# Substitutions in a nanobody directed at an archaeal ferredoxin

The binder, a nanobody, covered a largely nonpolar surface of an archaeal ferredoxin, where loops bearing isoleucine, glycine, cysteine and proline met an alanine-rich helix.

Target sequence: MADENQITQTVNEQSQQSSKKYKIEHDRPNCIGCAACAAVAPDFWTMHEDGKSDIVGCKTRDDEWEELDIEEKNYQVNKEAADSCPVNVIHITNKETGEKII

Starting binder sequence: ELQLVESGGGLVQAGGSLTVSCAASGRTFTILFMGWSRQAPGKERELVAGINALGIPHYADTVKGRFTISRDNAKNTLYLQMNSLKPEDTAMYYCAAFASTSSRPYGWYWGQGTQVTVSG

A model of the two together, with the target as the first chain:
Amino acid sequence: MADENQITQTVNEQSQQSSKKYKIEHDRPNCIGCAACAAVAPDFWTMHEDGKSDIVGCKTRDDEWEELDIEEKNYQVNKEAADSCPVNVIHITNKETGEKII
Amino acid sequence: ELQLVESGGGLVQAGGSLTVSCAASGRTFTILFMGWSRQAPGKERELVAGINALGIPHYADTVKGRFTISRDNAKNTLYLQMNSLKPEDTAMYYCAAFASTSSRPYGWYWGQGTQVTVSG
């Protein structure tokens, strides 16, 4: 049961990685804690106890920026979260074209 | 409904000081963030100062050390103390809040603005 569950979960994660067309980046050091991103996109953004937001499931870089690859179906809600940021610290890139959307 | 009303703008000499205020009023509301944005003619709006739900202030680099933001929770009033004013601080100053009300989920609310003009 546990081994089969882990194997199934790992295969699903690898399949979904190949379909993730967008990258979200969060300039967390410059986040001011307005909470708009977490209110707009609660499945992807949560507030940390230091008052700043985090991308759920992200990788954190050495410079404290956060990044997460997302599927196309999750682009719109994260674009709304980025648009809501008054200091524009949320960025989205189309990985297929290299276009920096925001 | 949440209403934000600014006051305290005016004409001041370069090097002078001014305090602008923003009164928040309405029925049942929760504010997660309040701040001040400014816009000069022909320029984009710029967030100059804000204070989050933990009471942590933020300042744009252009105003750090000169401006102080504070909030009086008992009066639901936000203040911006502006010292060492420069002509480039001339702008319409808008109060902004990220808030929810009984009738709406979270969103941005804006006041109508108060003009600050720095001469000299």

All structures were modelled, and every verdict on binding was predicted from those models rather than measured. Numbering is sequential along each chain and follows no antibody scheme. Substitutions were always made in the binder, on the running best.

## 1. Histidine 58 to tyrosine

Binder His58, in CDR2, rested against target Ile32. Incorporating tyrosine was predicted to boost affinity, and the substitution was carried forward. Tyr58 kept that contact and added target Val87, while binder Trp108 lost touch with target Ala36. The longer aromatic side chain probably helped by bridging two hydrophobic loop residues.

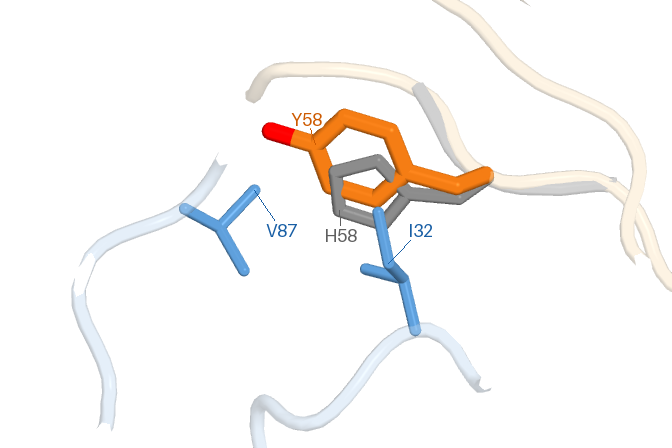
Histidine 58 (gray, old) to tyrosine (orange, new), with target Ile32 and Val87 in blue. Only one of the repeated predictions is pictured each time, with dashes for its possible hydrogen bonds; only those that persist from model to model count as bonds in the text.

## 2. Tryptophan 108 to methionine

Binder Trp108, in CDR3, lay against target Cys34 and Pro86 and hydrogen-bonded to the Ser84 backbone. Relative to the running best, methionine greatly weakened the modelled association and was discarded. Met108 made no persistent target contact. In this setting, a flexible thioether apparently could not replace the broad indole ring and its hydrogen-bond donor.

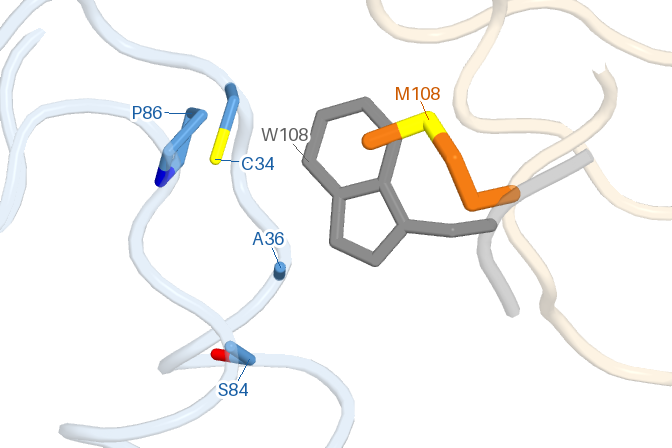
Tryptophan 108 to methionine, with target Cys34, Ala36, Ser84 and Pro86.

## 3. Tryptophan 108 to phenylalanine

The same tryptophan, engaging target Cys34, Ser84 and Pro86, was changed to phenylalanine. This was a predicted setback and was not kept. Phe108 touched target Ala36 and Pro86, but lacked the Cys34 contact and the hydrogen bond. A smaller ring without a donor seemed to preserve only part of tryptophan's contribution.

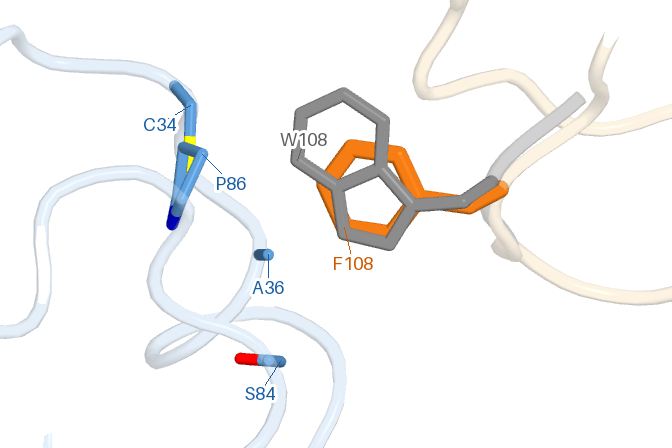
Tryptophan 108 to phenylalanine, with target Cys34, Ala36, Ser84 and Pro86.

## 4. Positions 28, 30, 53 and 58

This design combined threonine 28 to phenylalanine, threonine 30 to serine, alanine 53 to aspartate and tyrosine 58 to histidine. Only Tyr58 had consistently engaged the target, at Ile32 and Val87. Incorporating the set was predicted to reduce affinity sharply, and it was dropped.

The first three positions still made no lasting contact. His58 lost target Val87 and binder Leu47 lost target Pro86, although binder Asn52 gained a hydrogen bond to the target Gly33 backbone. Returning to histidine probably contributed, given design 1, but the other substitutions may have added to the cost.

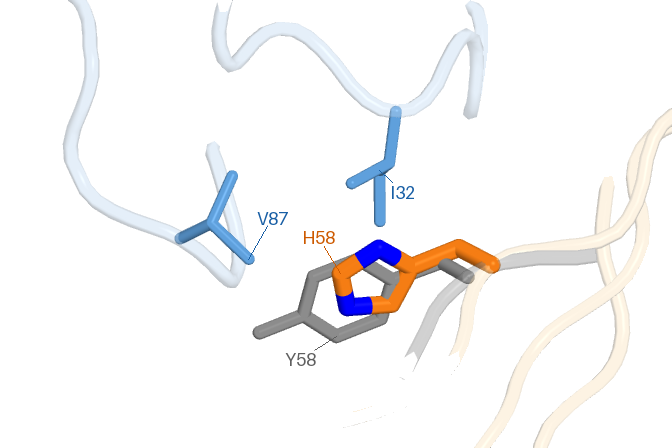
Tyrosine 58 to histidine, with target Ile32 and Val87.

## 5. Alanine 53 to arginine

Binder Ala53, in CDR2, had no regular partner on the target. Relative to the running best, arginine left the predicted association essentially unaltered, so alanine stayed. Arg53 also found no partner, suggesting that its long, charged side chain could remain in solvent in this pose.

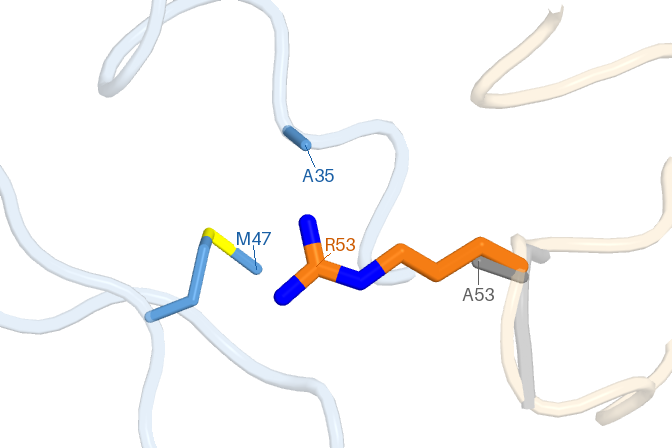
Alanine 53 to arginine, with target Ala35 and Met47.

## 6. Positions 32, 98, 102 and 108

The substitutions were leucine 32 to tyrosine, phenylalanine 98 to threonine, serine 102 to glutamate and tryptophan 108 to methionine. Leu32 had grazed target Cys34 and Ala35, and Phe98 had covered target Ala35, Ala36 and Ala39. Ser102 had no stable contact, while Trp108 engaged target Cys34, Ser84 and Pro86. The combination was a predicted improvement and became the running best.

Tyr32 lay against target Ala35 and Met47. Thr98 touched target Ala35 and hydrogen-bonded to the Cys34 backbone, Met108 covered target Ala36 and Ala39, and Glu102 remained unengaged. Binder Phe33, Leu54 and Tyr106 gained target Gly33, Asp50 and Ala38, respectively, while binder Asn52 lost Gly33.

Methionine 108, costly alone in design 2, now occupied surface vacated by Phe98. The smaller threonine may have made room for it, although no single substitution could be credited.

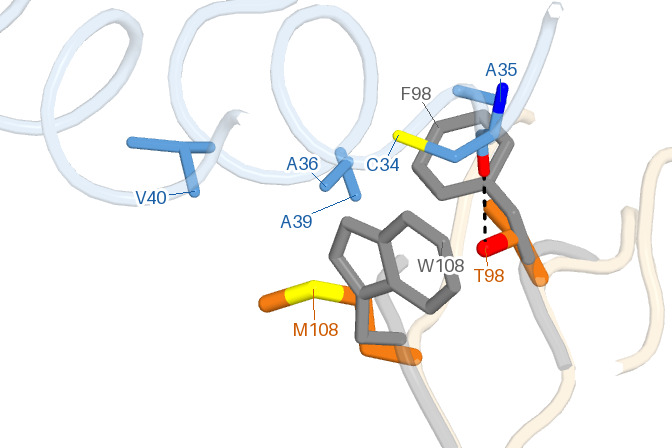
Phenylalanine 98 to threonine and tryptophan 108 to methionine, with the old binder overlaid on the new pose beside target Cys34, Ala35, Ala36 and Ala39.

## 7. Alanine 53 to arginine

Binder Ala53, still without a lasting target contact, was again changed to arginine. Incorporating it was predicted to reduce affinity greatly, and alanine was retained. Arg53 now brushed target His48, Glu49 and Gly51. The rearranged interface may have left less room for a side chain tolerated in design 5, though such light contacts did not fully explain the loss.

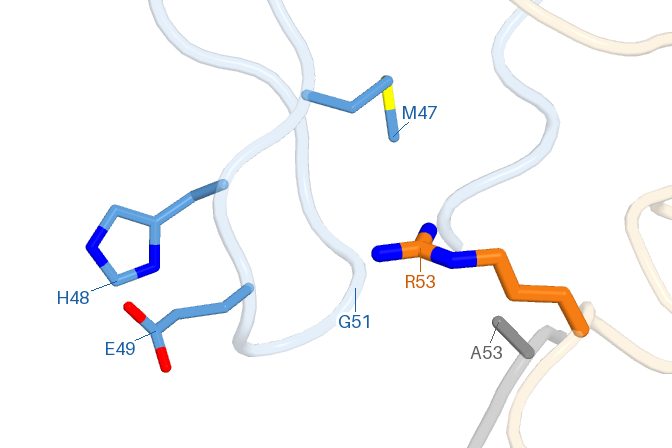
Alanine 53 to arginine, with target Met47, His48, Glu49 and Gly51.

## 8. Positions 30, 32, 98 and 106

This design joined threonine 30 to serine, tyrosine 32 to leucine, threonine 98 to phenylalanine and tyrosine 106 to phenylalanine. Thr30 had no regular partner, Tyr32 touched target Ala35 and Met47, and Thr98 engaged target Cys34 and Ala35. Tyr106 lay across target Ala38, Ala39 and Met47, hydrogen-bonding to Thr46 and the Met47 backbone.

Relative to the running best, the set greatly weakened the predicted association and was discarded. The binder could not be placed reliably. Removing the hydrogen-bonding hydroxyls at 98 and 106 was a plausible cause, but was not tested separately.

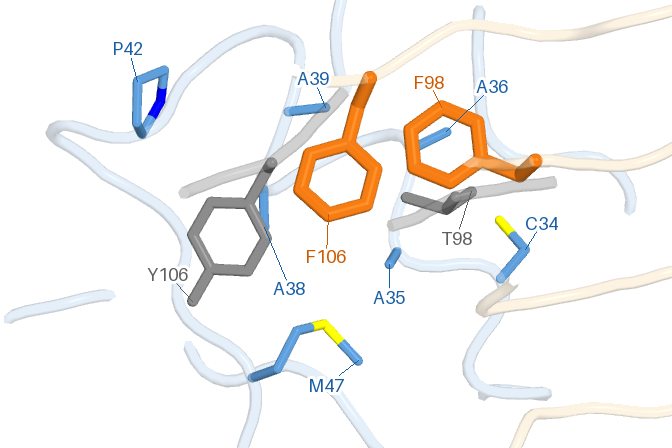
Threonine 98 and tyrosine 106 each to phenylalanine, with target Cys34, Ala35, Ala38, Ala39 and Met47.

## 9. Positions 32, 54, 98 and 106

The substitutions were tyrosine 32 to histidine, leucine 54 to serine, threonine 98 to glutamine and tyrosine 106 to aspartate. Leu54 had touched target Asp50, while the others together engaged target Cys34, Ala35, Ala38, Ala39, Thr46 and Met47. The design was predicted to be a major setback and was not kept. No dependable pose emerged. The more polar side chains probably suited the alanine and methionine surface poorly.

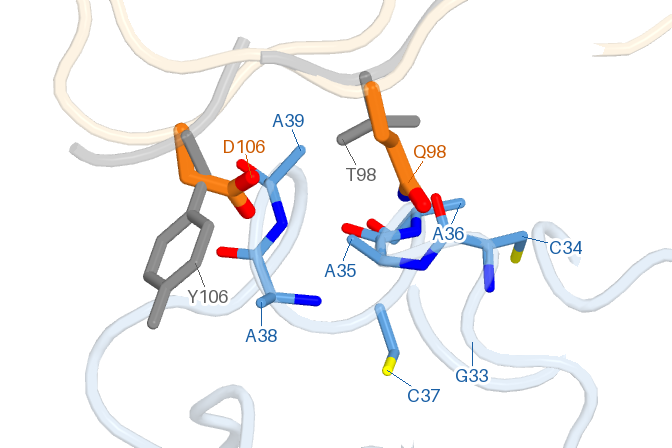
Tyrosine 106 to aspartate and threonine 98 to glutamine, overlaid on the earlier pose beside target Gly33 through Ala39.

## 10. Phenylalanine 29 to serine

Binder Phe29, in CDR1, made no sustained contact with the target. Incorporating serine was predicted to boost affinity, and the substitution was carried forward. Ser29 was likewise unengaged, and binder Met108 lost target Ala39. The contacts did not explain the gain; an indirect effect on CDR1 shape was one possibility.

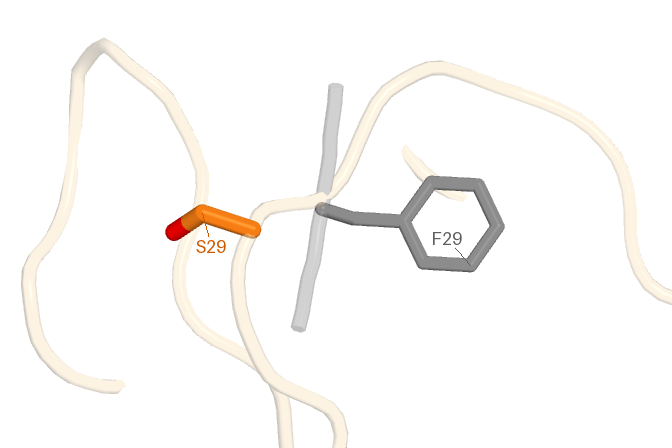
Phenylalanine 29 to serine, with no target residue near enough to be drawn.

## 11. Phenylalanine 33 to tyrosine

Binder Phe33, in CDR1, lay along target Ile32, Gly33 and Cys34. Tyrosine was a predicted setback, so phenylalanine stayed. Tyr33 kept target Gly33 and Cys34 but lost Ile32. The added hydroxyl, which is costly to bury without a partner, may have displaced the ring.

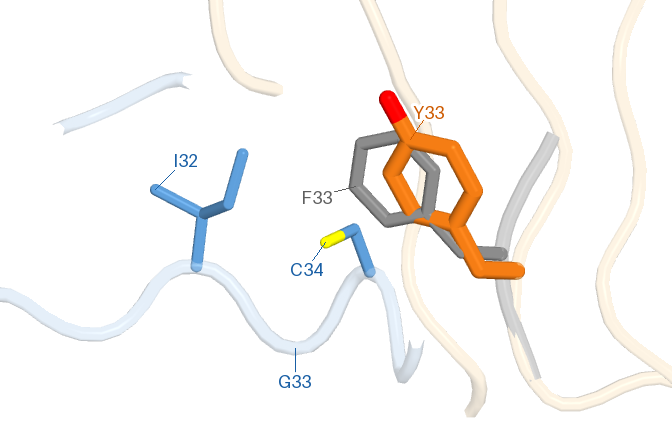
Phenylalanine 33 to tyrosine, with target Ile32, Gly33 and Cys34.

## 12. Positions 32, 33, 98 and 106

This design combined tyrosine 32 to serine, phenylalanine 33 to glycine, threonine 98 to asparagine and tyrosine 106 to methionine. The old residues had together covered target Ile32 through Ala35, Ala38, Ala39, Thr46 and Met47. Incorporating the set was predicted to reduce affinity severely, and it was dropped. The binder's placement was too uncertain to assign contacts. Losing three aromatic rings probably removed much of its complementary surface.

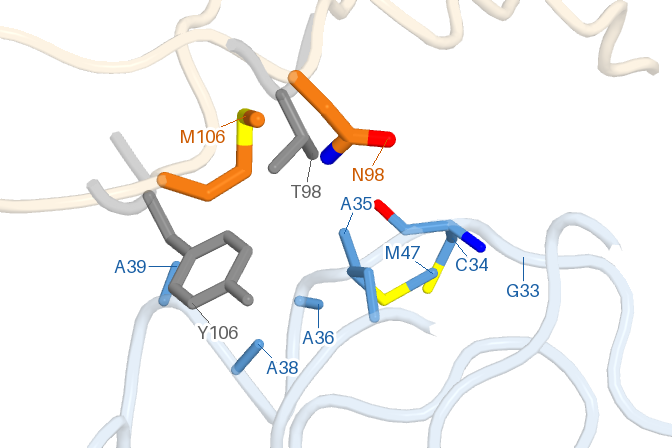
Tyrosine 106 to methionine and threonine 98 to asparagine, overlaid on the earlier pose beside target Cys34, Ala35, Ala38, Ala39 and Met47.

## 13. Leucine 54 to tyrosine

Binder Leu54, in CDR2, leaned on target Asp50. Relative to the running best, tyrosine weakened the modelled association and was not retained. Tyr54 exchanged that contact for target Gly51 and a hydrogen bond to the Glu49 backbone, while binder Met108 regained target Ala39. The new bond perhaps failed to repay the cost of fitting a larger ring against this loop.

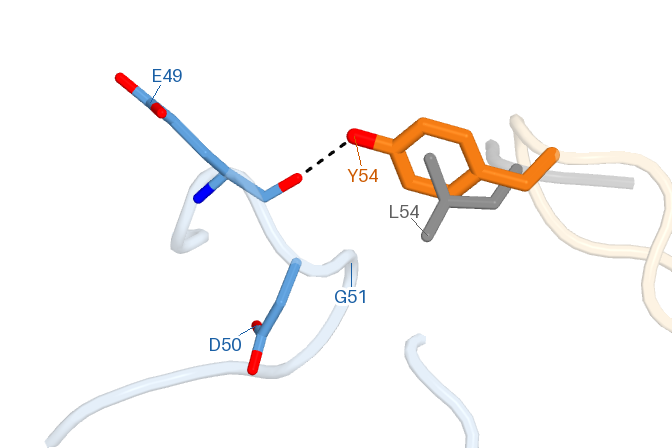
Leucine 54 to tyrosine, with target Glu49, Asp50 and Gly51.

## 14. Asparagine 52 to isoleucine

Binder Asn52, in CDR2, only skimmed target Ile32 and Gly51. Isoleucine was predicted to be a large setback and was discarded. Ile52 pressed against target Gly33, and binder Met108 regained target Ala39. These added contacts did not account for the loss, although a branched, nonpolar residue may have disturbed a CDR2 shape supported by the amide.

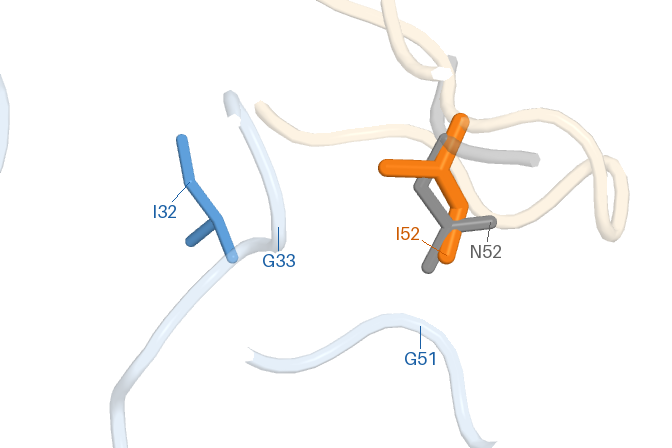
Asparagine 52 to isoleucine, with target Ile32, Gly33 and Gly51.

## 15. Phenylalanine 33 to leucine

Binder Phe33 spanned target Ile32, Gly33 and Cys34. Incorporating leucine was predicted to reduce affinity greatly, and phenylalanine was kept.

Leu33 lost target Gly33, and the binder shifted. Binder Tyr106 left target Ala38 for Ala35 and formed hydrogen bonds to the Cys34 and Ala36 backbones. Binder Tyr32 and Thr98 lost target Met47 and Ala35, respectively. Together with design 11, this suggested that a flat, nonpolar ring on the target loop positioned the surrounding interface.

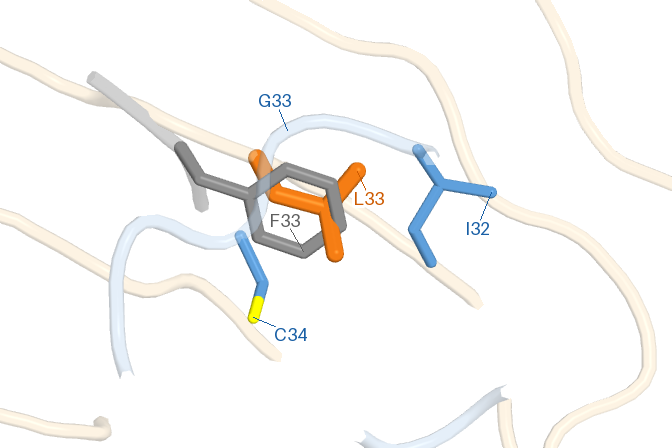
Phenylalanine 33 to leucine, with target Ile32, Gly33 and Cys34.

## 16. Asparagine 52 to serine

Binder Asn52, in faint contact with target Ile32 and Gly51, was changed to serine. Relative to the running best, this greatly weakened the predicted association, and asparagine stayed. Ser52 hydrogen-bonded to the target Ile32 backbone, and binder Leu54 gained target Gly51. Again the contacts left the loss unexplained. Since both polar and nonpolar replacements fared poorly, asparagine's particular geometry probably mattered.

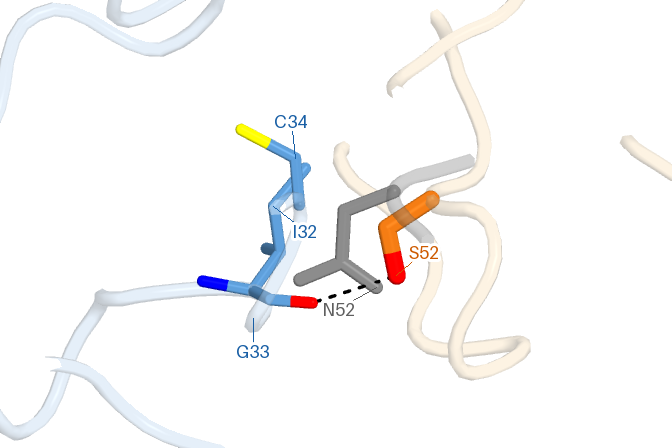
Asparagine 52 to serine, with the old binder overlaid on the new pose beside target Ile32, Gly33 and Cys34.

## 17. Positions 32, 58, 98 and 108

The substitutions were tyrosine 32 to leucine, tyrosine 58 to serine, threonine 98 to phenylalanine and methionine 108 to tryptophan. Tyr32 had touched target Ala35 and Met47, and Tyr58 target Ile32 and Val87. Thr98 had engaged target Cys34 and Ala35, and Met108 target Ala36. The design was predicted to be a major setback and was dropped.

The pose moved, and Leu32, Phe98 and Trp108 resumed roughly their earlier contacts. Ser58 reached only target Ile32. Binder Asn52 regained target Gly33, but Leu54 lost target Asp50, and Tyr106 lost target Ala38 and its hydrogen bond to Thr46. The set appeared to undo much of what designs 1 and 6 had gained.

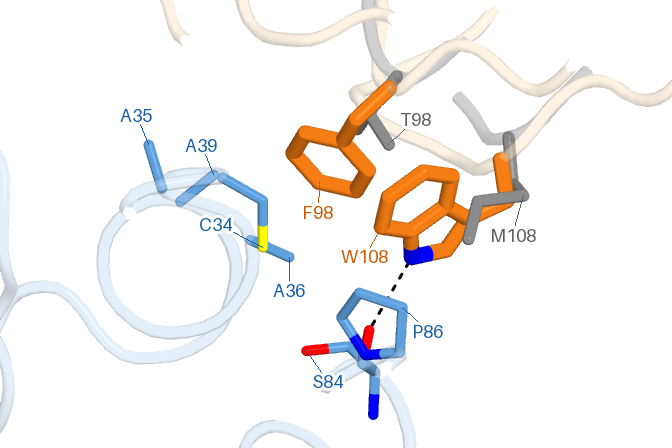
Threonine 98 to phenylalanine and methionine 108 to tryptophan, with the old binder overlaid on the new pose beside target Cys34, Ala35, Ala36, Ala39, Ser84 and Pro86.

## 18. Positions 54, 58, 98 and 106

This design combined leucine 54 to asparagine, tyrosine 58 to glutamate, threonine 98 to valine and tyrosine 106 to glutamine. Leu54 and Tyr58 had covered target Asp50, Ile32 and Val87, while Thr98 and Tyr106 engaged target Cys34, Ala35, Ala38, Ala39, Thr46 and Met47. Incorporating the set was predicted to reduce affinity steeply, and it was not kept. No trustworthy pose resulted. Two lost rings and valine's lack of a hydroxyl were plausible, but inseparable, causes.

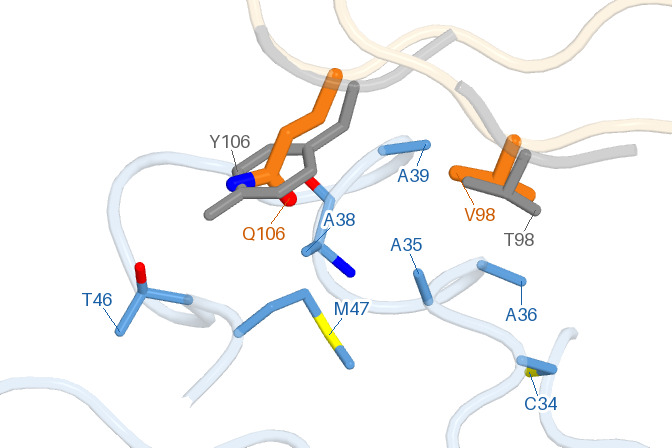
Tyrosine 106 to glutamine and threonine 98 to valine, with target Cys34, Ala35, Ala38, Ala39, Thr46 and Met47.

## The overall best and what the target favored

Design 10 was the overall best, with a confidently modelled interface and far stronger predicted binding than the start. It carried phenylalanine 29 to serine, leucine 32 to tyrosine, histidine 58 to tyrosine, phenylalanine 98 to threonine, serine 102 to glutamate and tryptophan 108 to methionine.

Final binder sequence: ELQLVESGGGLVQAGGSLTVSCAASGRTSTIYFMGWSRQAPGKERELVAGINALGIPYYADTVKGRFTISRDNAKNTLYLQMNSLKPEDTAMYYCAATASTESRPYGMYWGQGTQVTVSG

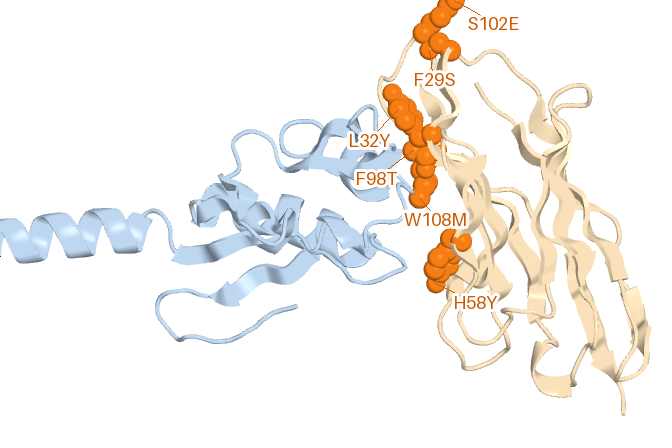
The final complex, with the target pale blue, the binder pale orange and side chains differing from the start as orange spheres.

The predictions favored aromatic side chains over this largely nonpolar surface. Single substitutions supported binder Phe33 on target Ile32, Gly33 and Cys34, and binder Tyr58 across target Ile32 and Val87. Support for binder Tyr32, on target Ala35 and Met47, came only from combined substitutions. The same was true of two hydroxyl-bearing binder residues: the small Thr98, bonded to the target Cys34 backbone, and Tyr106, which covered target Ala38 and Ala39 and bonded to Thr46 and the Met47 backbone.

Aliphatic side chains completed the interface, with framework Leu47 on target Pro86, Leu54 on target Asp50 and Met108 on target Ala36. Methionine was favored only as part of the set that included Tyr32 and Thr98.

The predictions disfavored replacing binder Asn52 or Phe33, putting tyrosine at 54 or arginine at 53 in this interface, and removing several contacting rings or hydroxyls together. An extra contact or hydrogen bond did not by itself ensure stronger predicted binding.